# Minibinder variants against a Halomicroarcula universal stress protein

The target was a universal stress protein from Halomicroarcula.

Target sequence: MYSILLAVDDDRETADHLVDAVGRLIDAVDRCEITLVHVFRNAQISQRVSIHQLASGYDDEAFDHQIPVSVQETAEALEASSATVELEFASGEPSSEITRIARARDVDNIHIGGKNTSPAGKAIFGSVTQSVIFGTDVPVTVCGKSK

Starting binder: SLYEGLPDGQYVITFDKSRPLESARGALRVAKRQNFSPEDFANLRAVPLRAYSREEYEEAFREVFN

Every structure and outcome here was computed, and none was measured.

## 1. N43->A and L44->M

With N43->A and L44->M in the binder, predicted affinity held about level. Both positions lay in the binder's second helix. N43 had rested against target A123, whereas alanine only grazed target I124 and F125. Methionine, also hydrophobic, kept leucine's packing against I124 and F125. The starting design stayed the best.

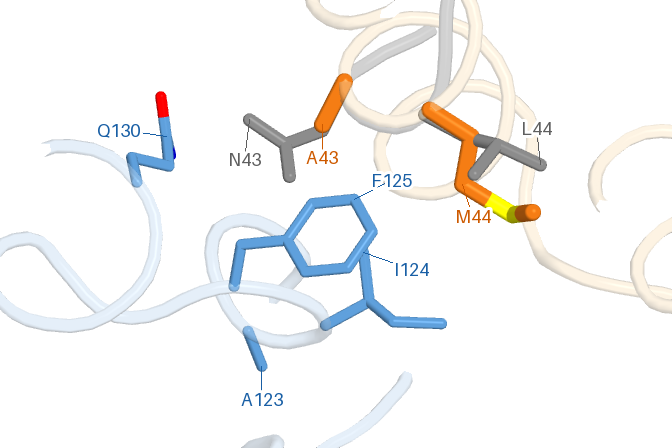
N43->A and L44->M near target A123, I124 and F125, with old side chains gray, new ones orange and target residues blue. Each close-up shows one of several predicted models, with close polar atoms joined by dashes; the text counts only contacts that most of the models share.

## 2. D40->E and A51->V

As a result of D40->E and A51->V, both in the second helix, predicted affinity increased. The longer glutamate kept aspartate's contact with target I124 and traded T117 for S146. Alanine had packed against target F134, while valine only brushed I133. Binder N43 also gained a hydrogen bond to the target's I124 backbone. Neither change could be credited alone, and both were carried forward.

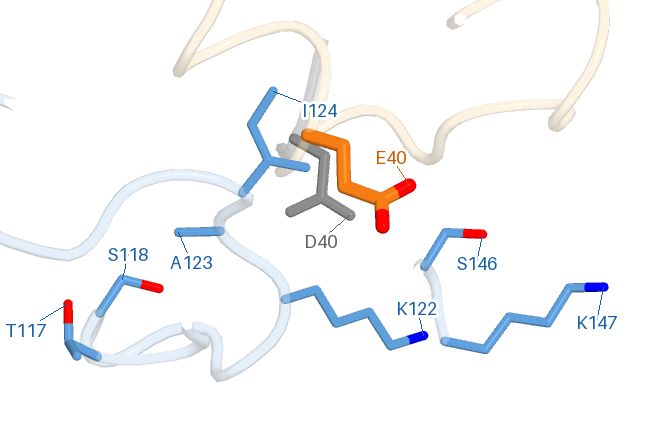
D40->E near target T117, I124 and S146.

## 3. T14->V and E39->P

Together, T14->V and E39->P badly hurt predicted binding, leaving no reliable bound arrangement. T14, on the binder's first strand, had hydrogen-bonded to target T141 and, unlike valine, carried a hydroxyl. E39 had only skimmed target A120 and K122, but proline might have disturbed the second helix. Either could have been responsible, and both were dropped.

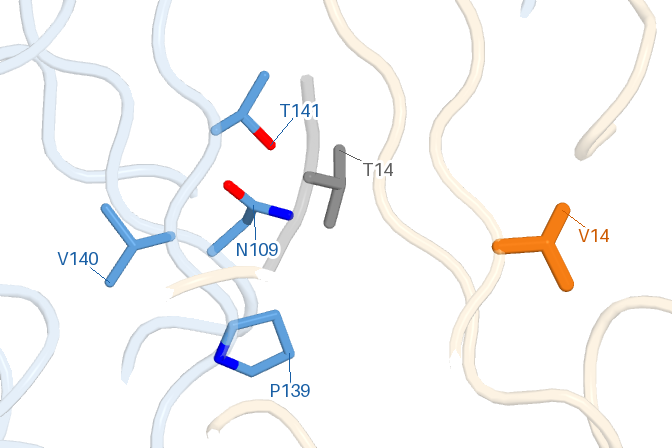
T14->V near target T141, with the variant laid onto the earlier design's pose.

## 4. G5->Y and I13->V

G5->Y with I13->V made the binder a much weaker predicted partner. In the N-terminal loop, G5 had hydrogen-bonded through its backbone to target R24. Tyrosine made no lasting contact, and binder L2 and Y3 lost packing against R24. V13 preserved the strand's backbone bond to target V142. The loop may have needed glycine's flexibility, though the smaller valine could also have mattered. Neither was kept.

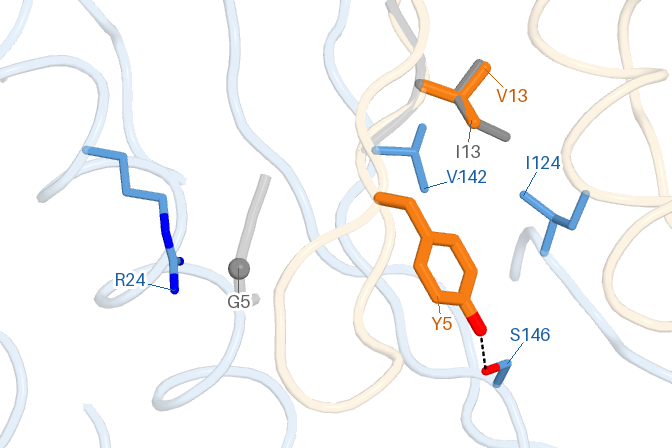
G5->Y and I13->V with target R24 and V142.

## 5. F36->V

F36->V against the best design so far was a heavy loss in predicted binding. From the loop before the second helix, phenylalanine had packed against target I124 and S146. Valine only grazed S146, and binder E40 also lost I124. A large side chain appeared necessary to fill this space, so F36 stayed.

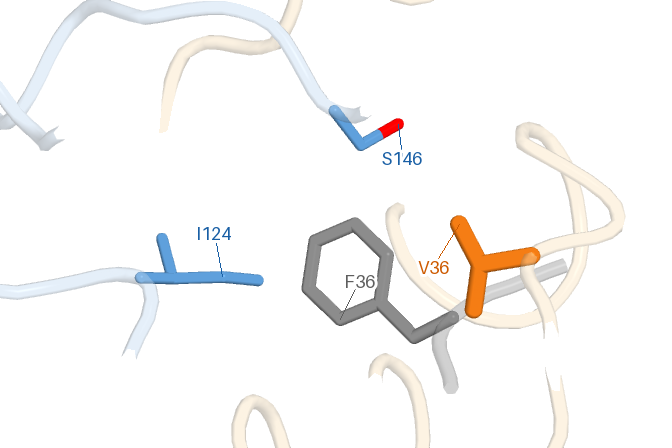
F36->V near target I124 and S146.

## 6. E40->D and N43->Q

The variant with E40->D and N43->Q was expected to bind more tightly than the best design so far. The restored aspartate packed against target I124 and S146, as glutamate had. Glutamine kept asparagine's contacts with target A123 and I124, including the bond to the I124 backbone, but lost F125.

The gain may have arisen elsewhere: binder D8 formed a salt bridge with target K147, and binder Y3 and Q10 gained hydrogen bonds to the target's A21 backbone and H17, respectively. Both changes were carried forward.

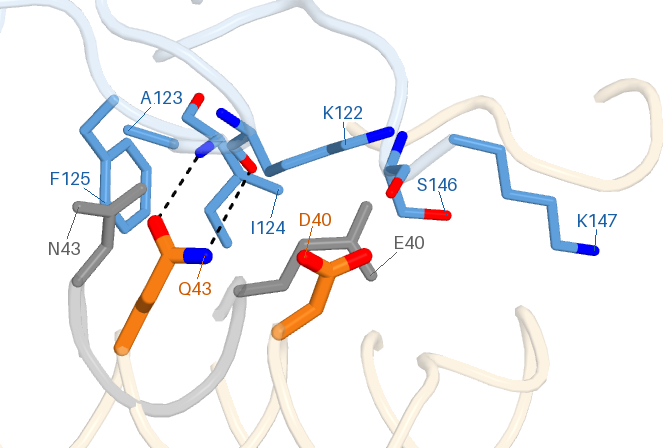
E40->D and N43->Q near target A123, I124, F125 and S146.

## 7. Y52->F

When Y52->F went into the binder, predicted affinity fell. Neither residue at this loop position held a steady contact with the target. The distant salt bridge between binder D8 and target K147 disappeared, but the contacts did not explain why removing a hydroxyl mattered. Y52 stayed.

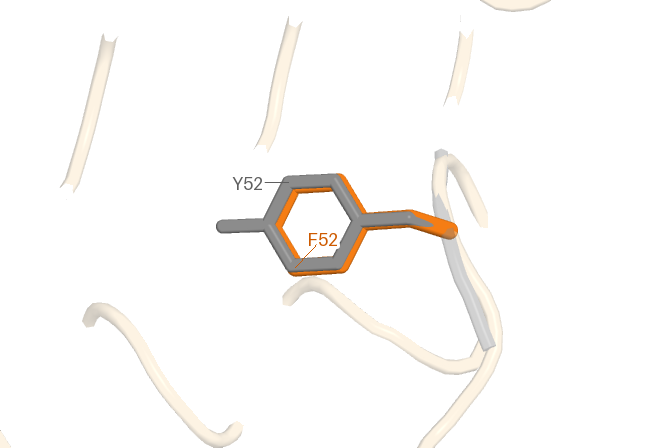
Y52->F, with no target residue close enough to be drawn.

## 8. D8->P and Y52->F

After D8->P and Y52->F, predicted affinity decreased sharply, and no dependable complex emerged. Proline removed the charge that had paired with target K147, in the loop just before the binder's first strand. Since Y52->F alone had cost less, proline probably added to the damage. Both were discarded.

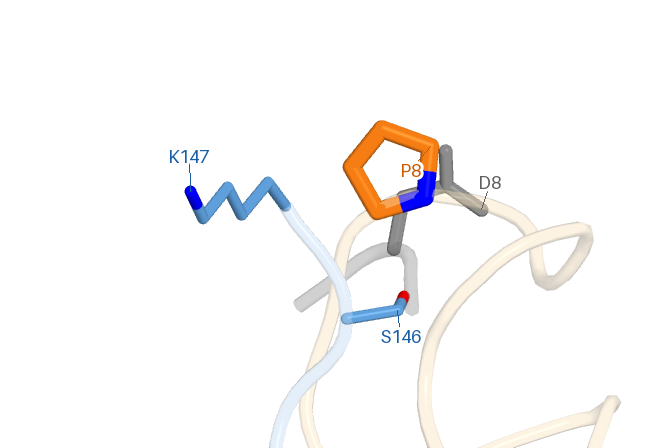
D8->P near target S146 and K147.

## 9. D8->P

On its own, D8->P severely hurt predicted binding, again without a trustworthy pose. Besides removing the salt bridge to target K147, proline restricted the backbone beside binder G9, which had paired with target S146 in the starting design. That restriction might have kept the strand from lining up. D8 stayed.

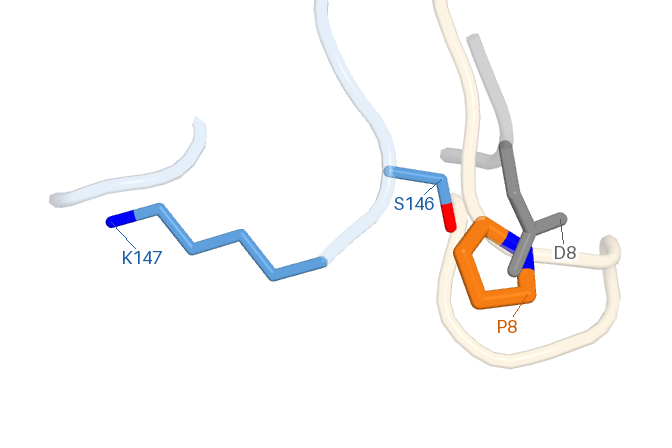
D8->P alone, beside target S146 and K147.

## 10. D8->P and V12->A

D8->P with V12->A made predicted binding far worse, and the binder could not be placed with confidence. V12, on the first strand, had packed against target C143, and alanine offered less surface. Because D8->P alone caused a similar collapse, the effect of alanine remained unknown. Neither was kept.

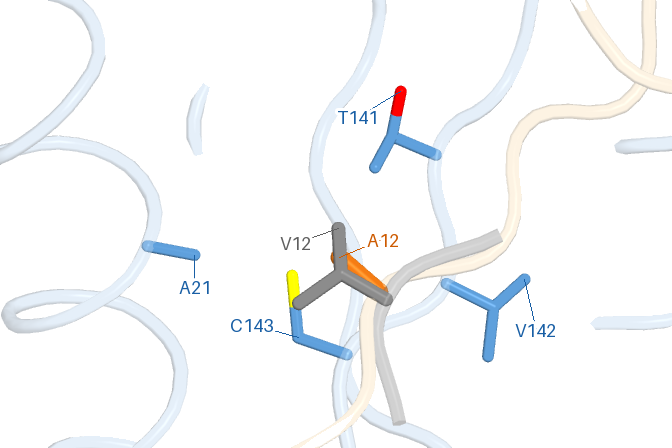
V12->A near target T141, V142 and C143.

## 11. D8->I and D16->Y

Comparing D8->I plus D16->Y with the best design so far, the predicted advantage lay with the earlier design. Isoleucine lost the salt bridge to target K147 and found no steady partner. Tyrosine, just past the first strand, packed against target P139 as aspartate had. The milder decline suggested that proline at position 8 had cost more than a charge. Both changes were dropped.

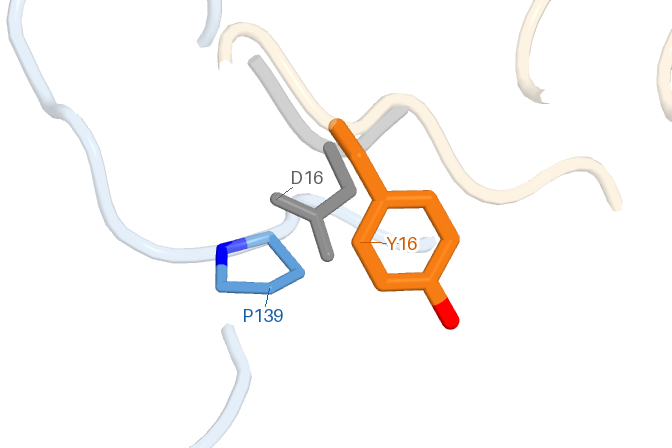
D16->Y beside target P139.

## 12. V12->Y and V47->A

The variant with V12->Y and V47->A was predicted to bind far less tightly, with no convincing pose. Tyrosine may have crowded the spot where valine had met target C143. In the second helix, alanine may have left a gap where V47 had packed against target F125 and Q130. The effects could not be separated, and both valines stayed.

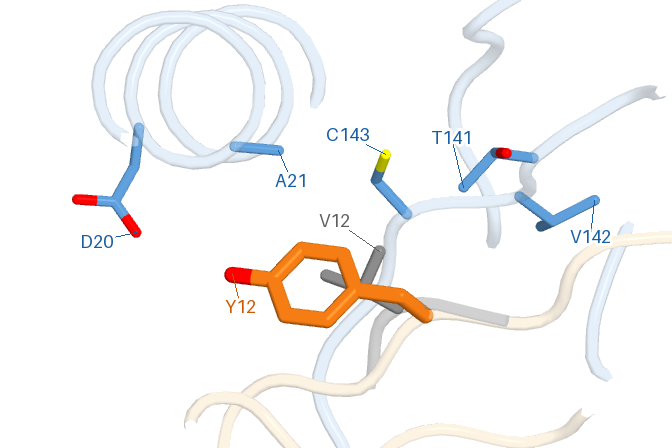
V12->Y near target A21, T141 and C143.

## 13. P48->L

With P48->L in the binder, predicted affinity rose. Neither residue made steady target contact, but binder V47 and V51 now packed against target F134. Replacing proline probably let the second helix take a more regular shape and present those valines better. The salt bridge from binder D8 to target K147 vanished, so it seemed dispensable. L48 was carried forward.

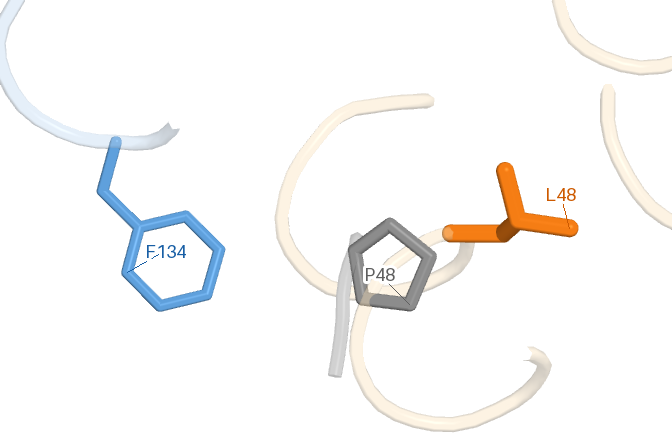
P48->L near target F134.

## 14. Y3->L

Following Y3->L, predicted affinity held about steady. Tyrosine had packed against target A21 and R24 and hydrogen-bonded to the A21 backbone. Leucine kept none of this, and binder L2 and E4 lost their backbone bonds to R24. These loop contacts apparently contributed little, but with no gain, Y3 stayed.

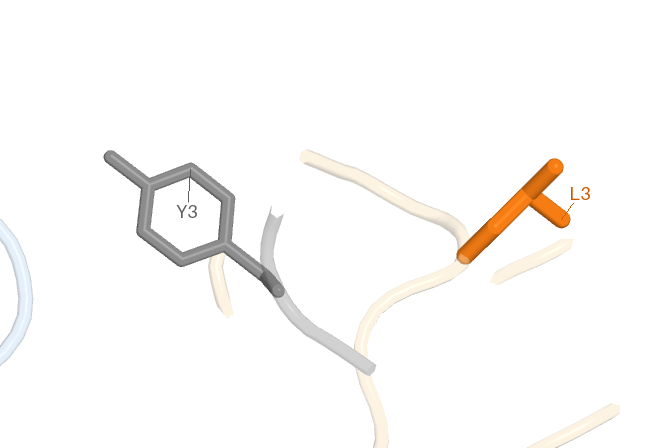
Y3->L, with the old binder laid onto the new pose and no target residue close enough to be drawn.

## 15. D40->Q and Q43->E

D40->Q with Q43->E made little difference to predicted binding. Q40 kept the packing against target I124 and S146 and added a hydrogen bond to the S146 backbone. E43 kept glutamine's contacts and added hydrogen bonds to target Q130 and the F125 backbone. The cost of stripping water from these polar groups may have offset the new bonds. Neither change was adopted.

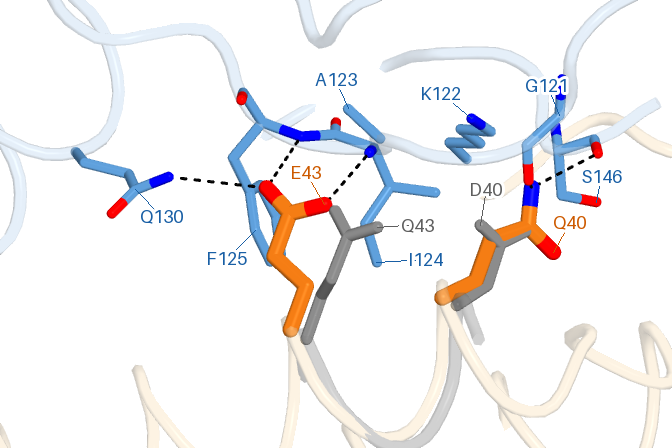
D40->Q and Q43->E near target I124, F125, Q130 and S146.

## 16. L6->I and Q34->V

L6->I with Q34->V left predicted binding much as it was. In the N-terminal loop, leucine had brushed target H17, D20 and R24, while isoleucine brushed only H17. In the first helix, both glutamine and valine just reached target S146. Such marginal contacts probably left little to gain or lose, and neither change was kept.

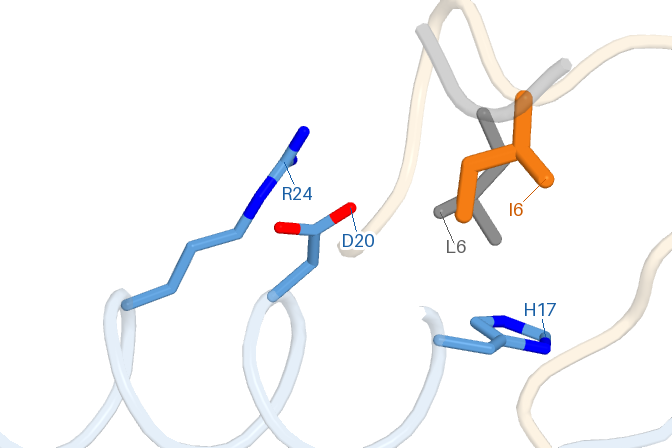
L6->I near target H17, D20 and R24.

## 17. Y3->V and V51->W

Y3->V plus V51->W against the best design so far was a large setback in predicted binding. V3 lost tyrosine's contacts with target A21 and R24. Tryptophan kept target F134 and reached I133, while binder K17 lost its bond to the I133 backbone. Since Y3->L had shed the same loop contacts harmlessly, tryptophan's bulk was the likelier cause, although it was never tested alone. Both were dropped.

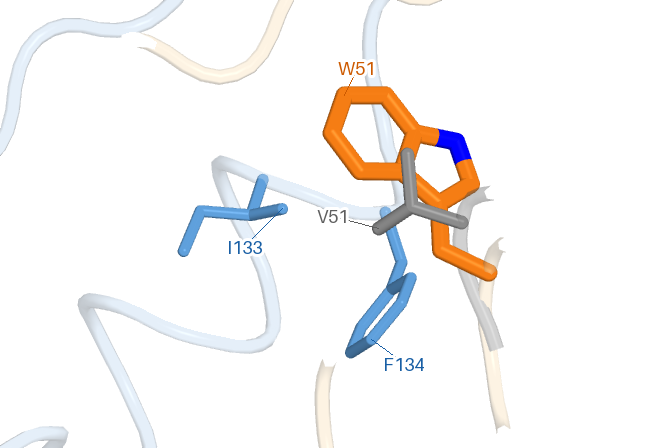
V51->W beside target I133 and F134.

## The final design

Variant 13 was the best overall, with a confidently modelled interface and far better predicted binding than the start. It carried N43->Q, P48->L and A51->V, with position 40 back at aspartate.

Final binder: SLYEGLPDGQYVITFDKSRPLESARGALRVAKRQNFSPEDFAQLRAVLLRVYSREEYEEAFREVFN

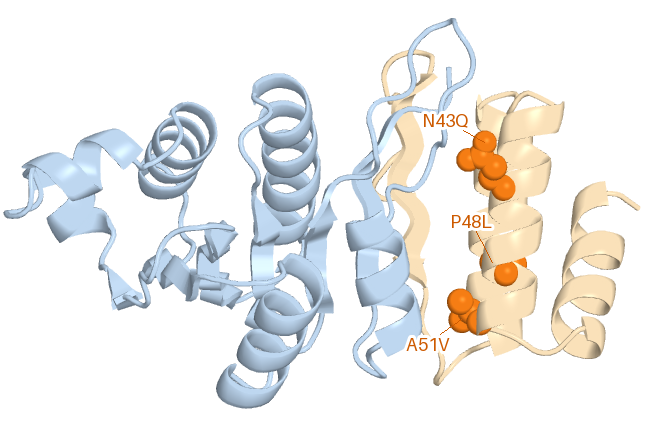
The final complex, with the target pale blue, the binder pale orange and side chains that differ from the start as orange spheres.

## What this target wants

The predictions favored a binder strand, G9 to F15, paired backbone to backbone with target V140 to S146. Along it, aromatic Y11 and F15 packed against target F125 and V142, compact V12 met C143, and the T14 hydroxyl bonded to T141. Just beyond, binder K17 bonded to the target backbone at I133, F134 and T136.

They also favored hydrophobic cover for target I124, F125 and F134: a large ring at binder position 36 and aliphatic side chains at 44, 47 and 51, apparently helped by leucine in place of proline at 48. Binder positions 40 and 43 accepted several polar residues, while 3, 6 and 34 tolerated some substitution.

The changes to avoid, on these predictions, were proline at binder position 8, shrinking F36 and removing the Y52 hydroxyl. Tyrosine at 5 or 12, valine at 13 or 14, proline at 39, alanine at 47 and tryptophan at 51 were also suspect, but each was tried only alongside another change.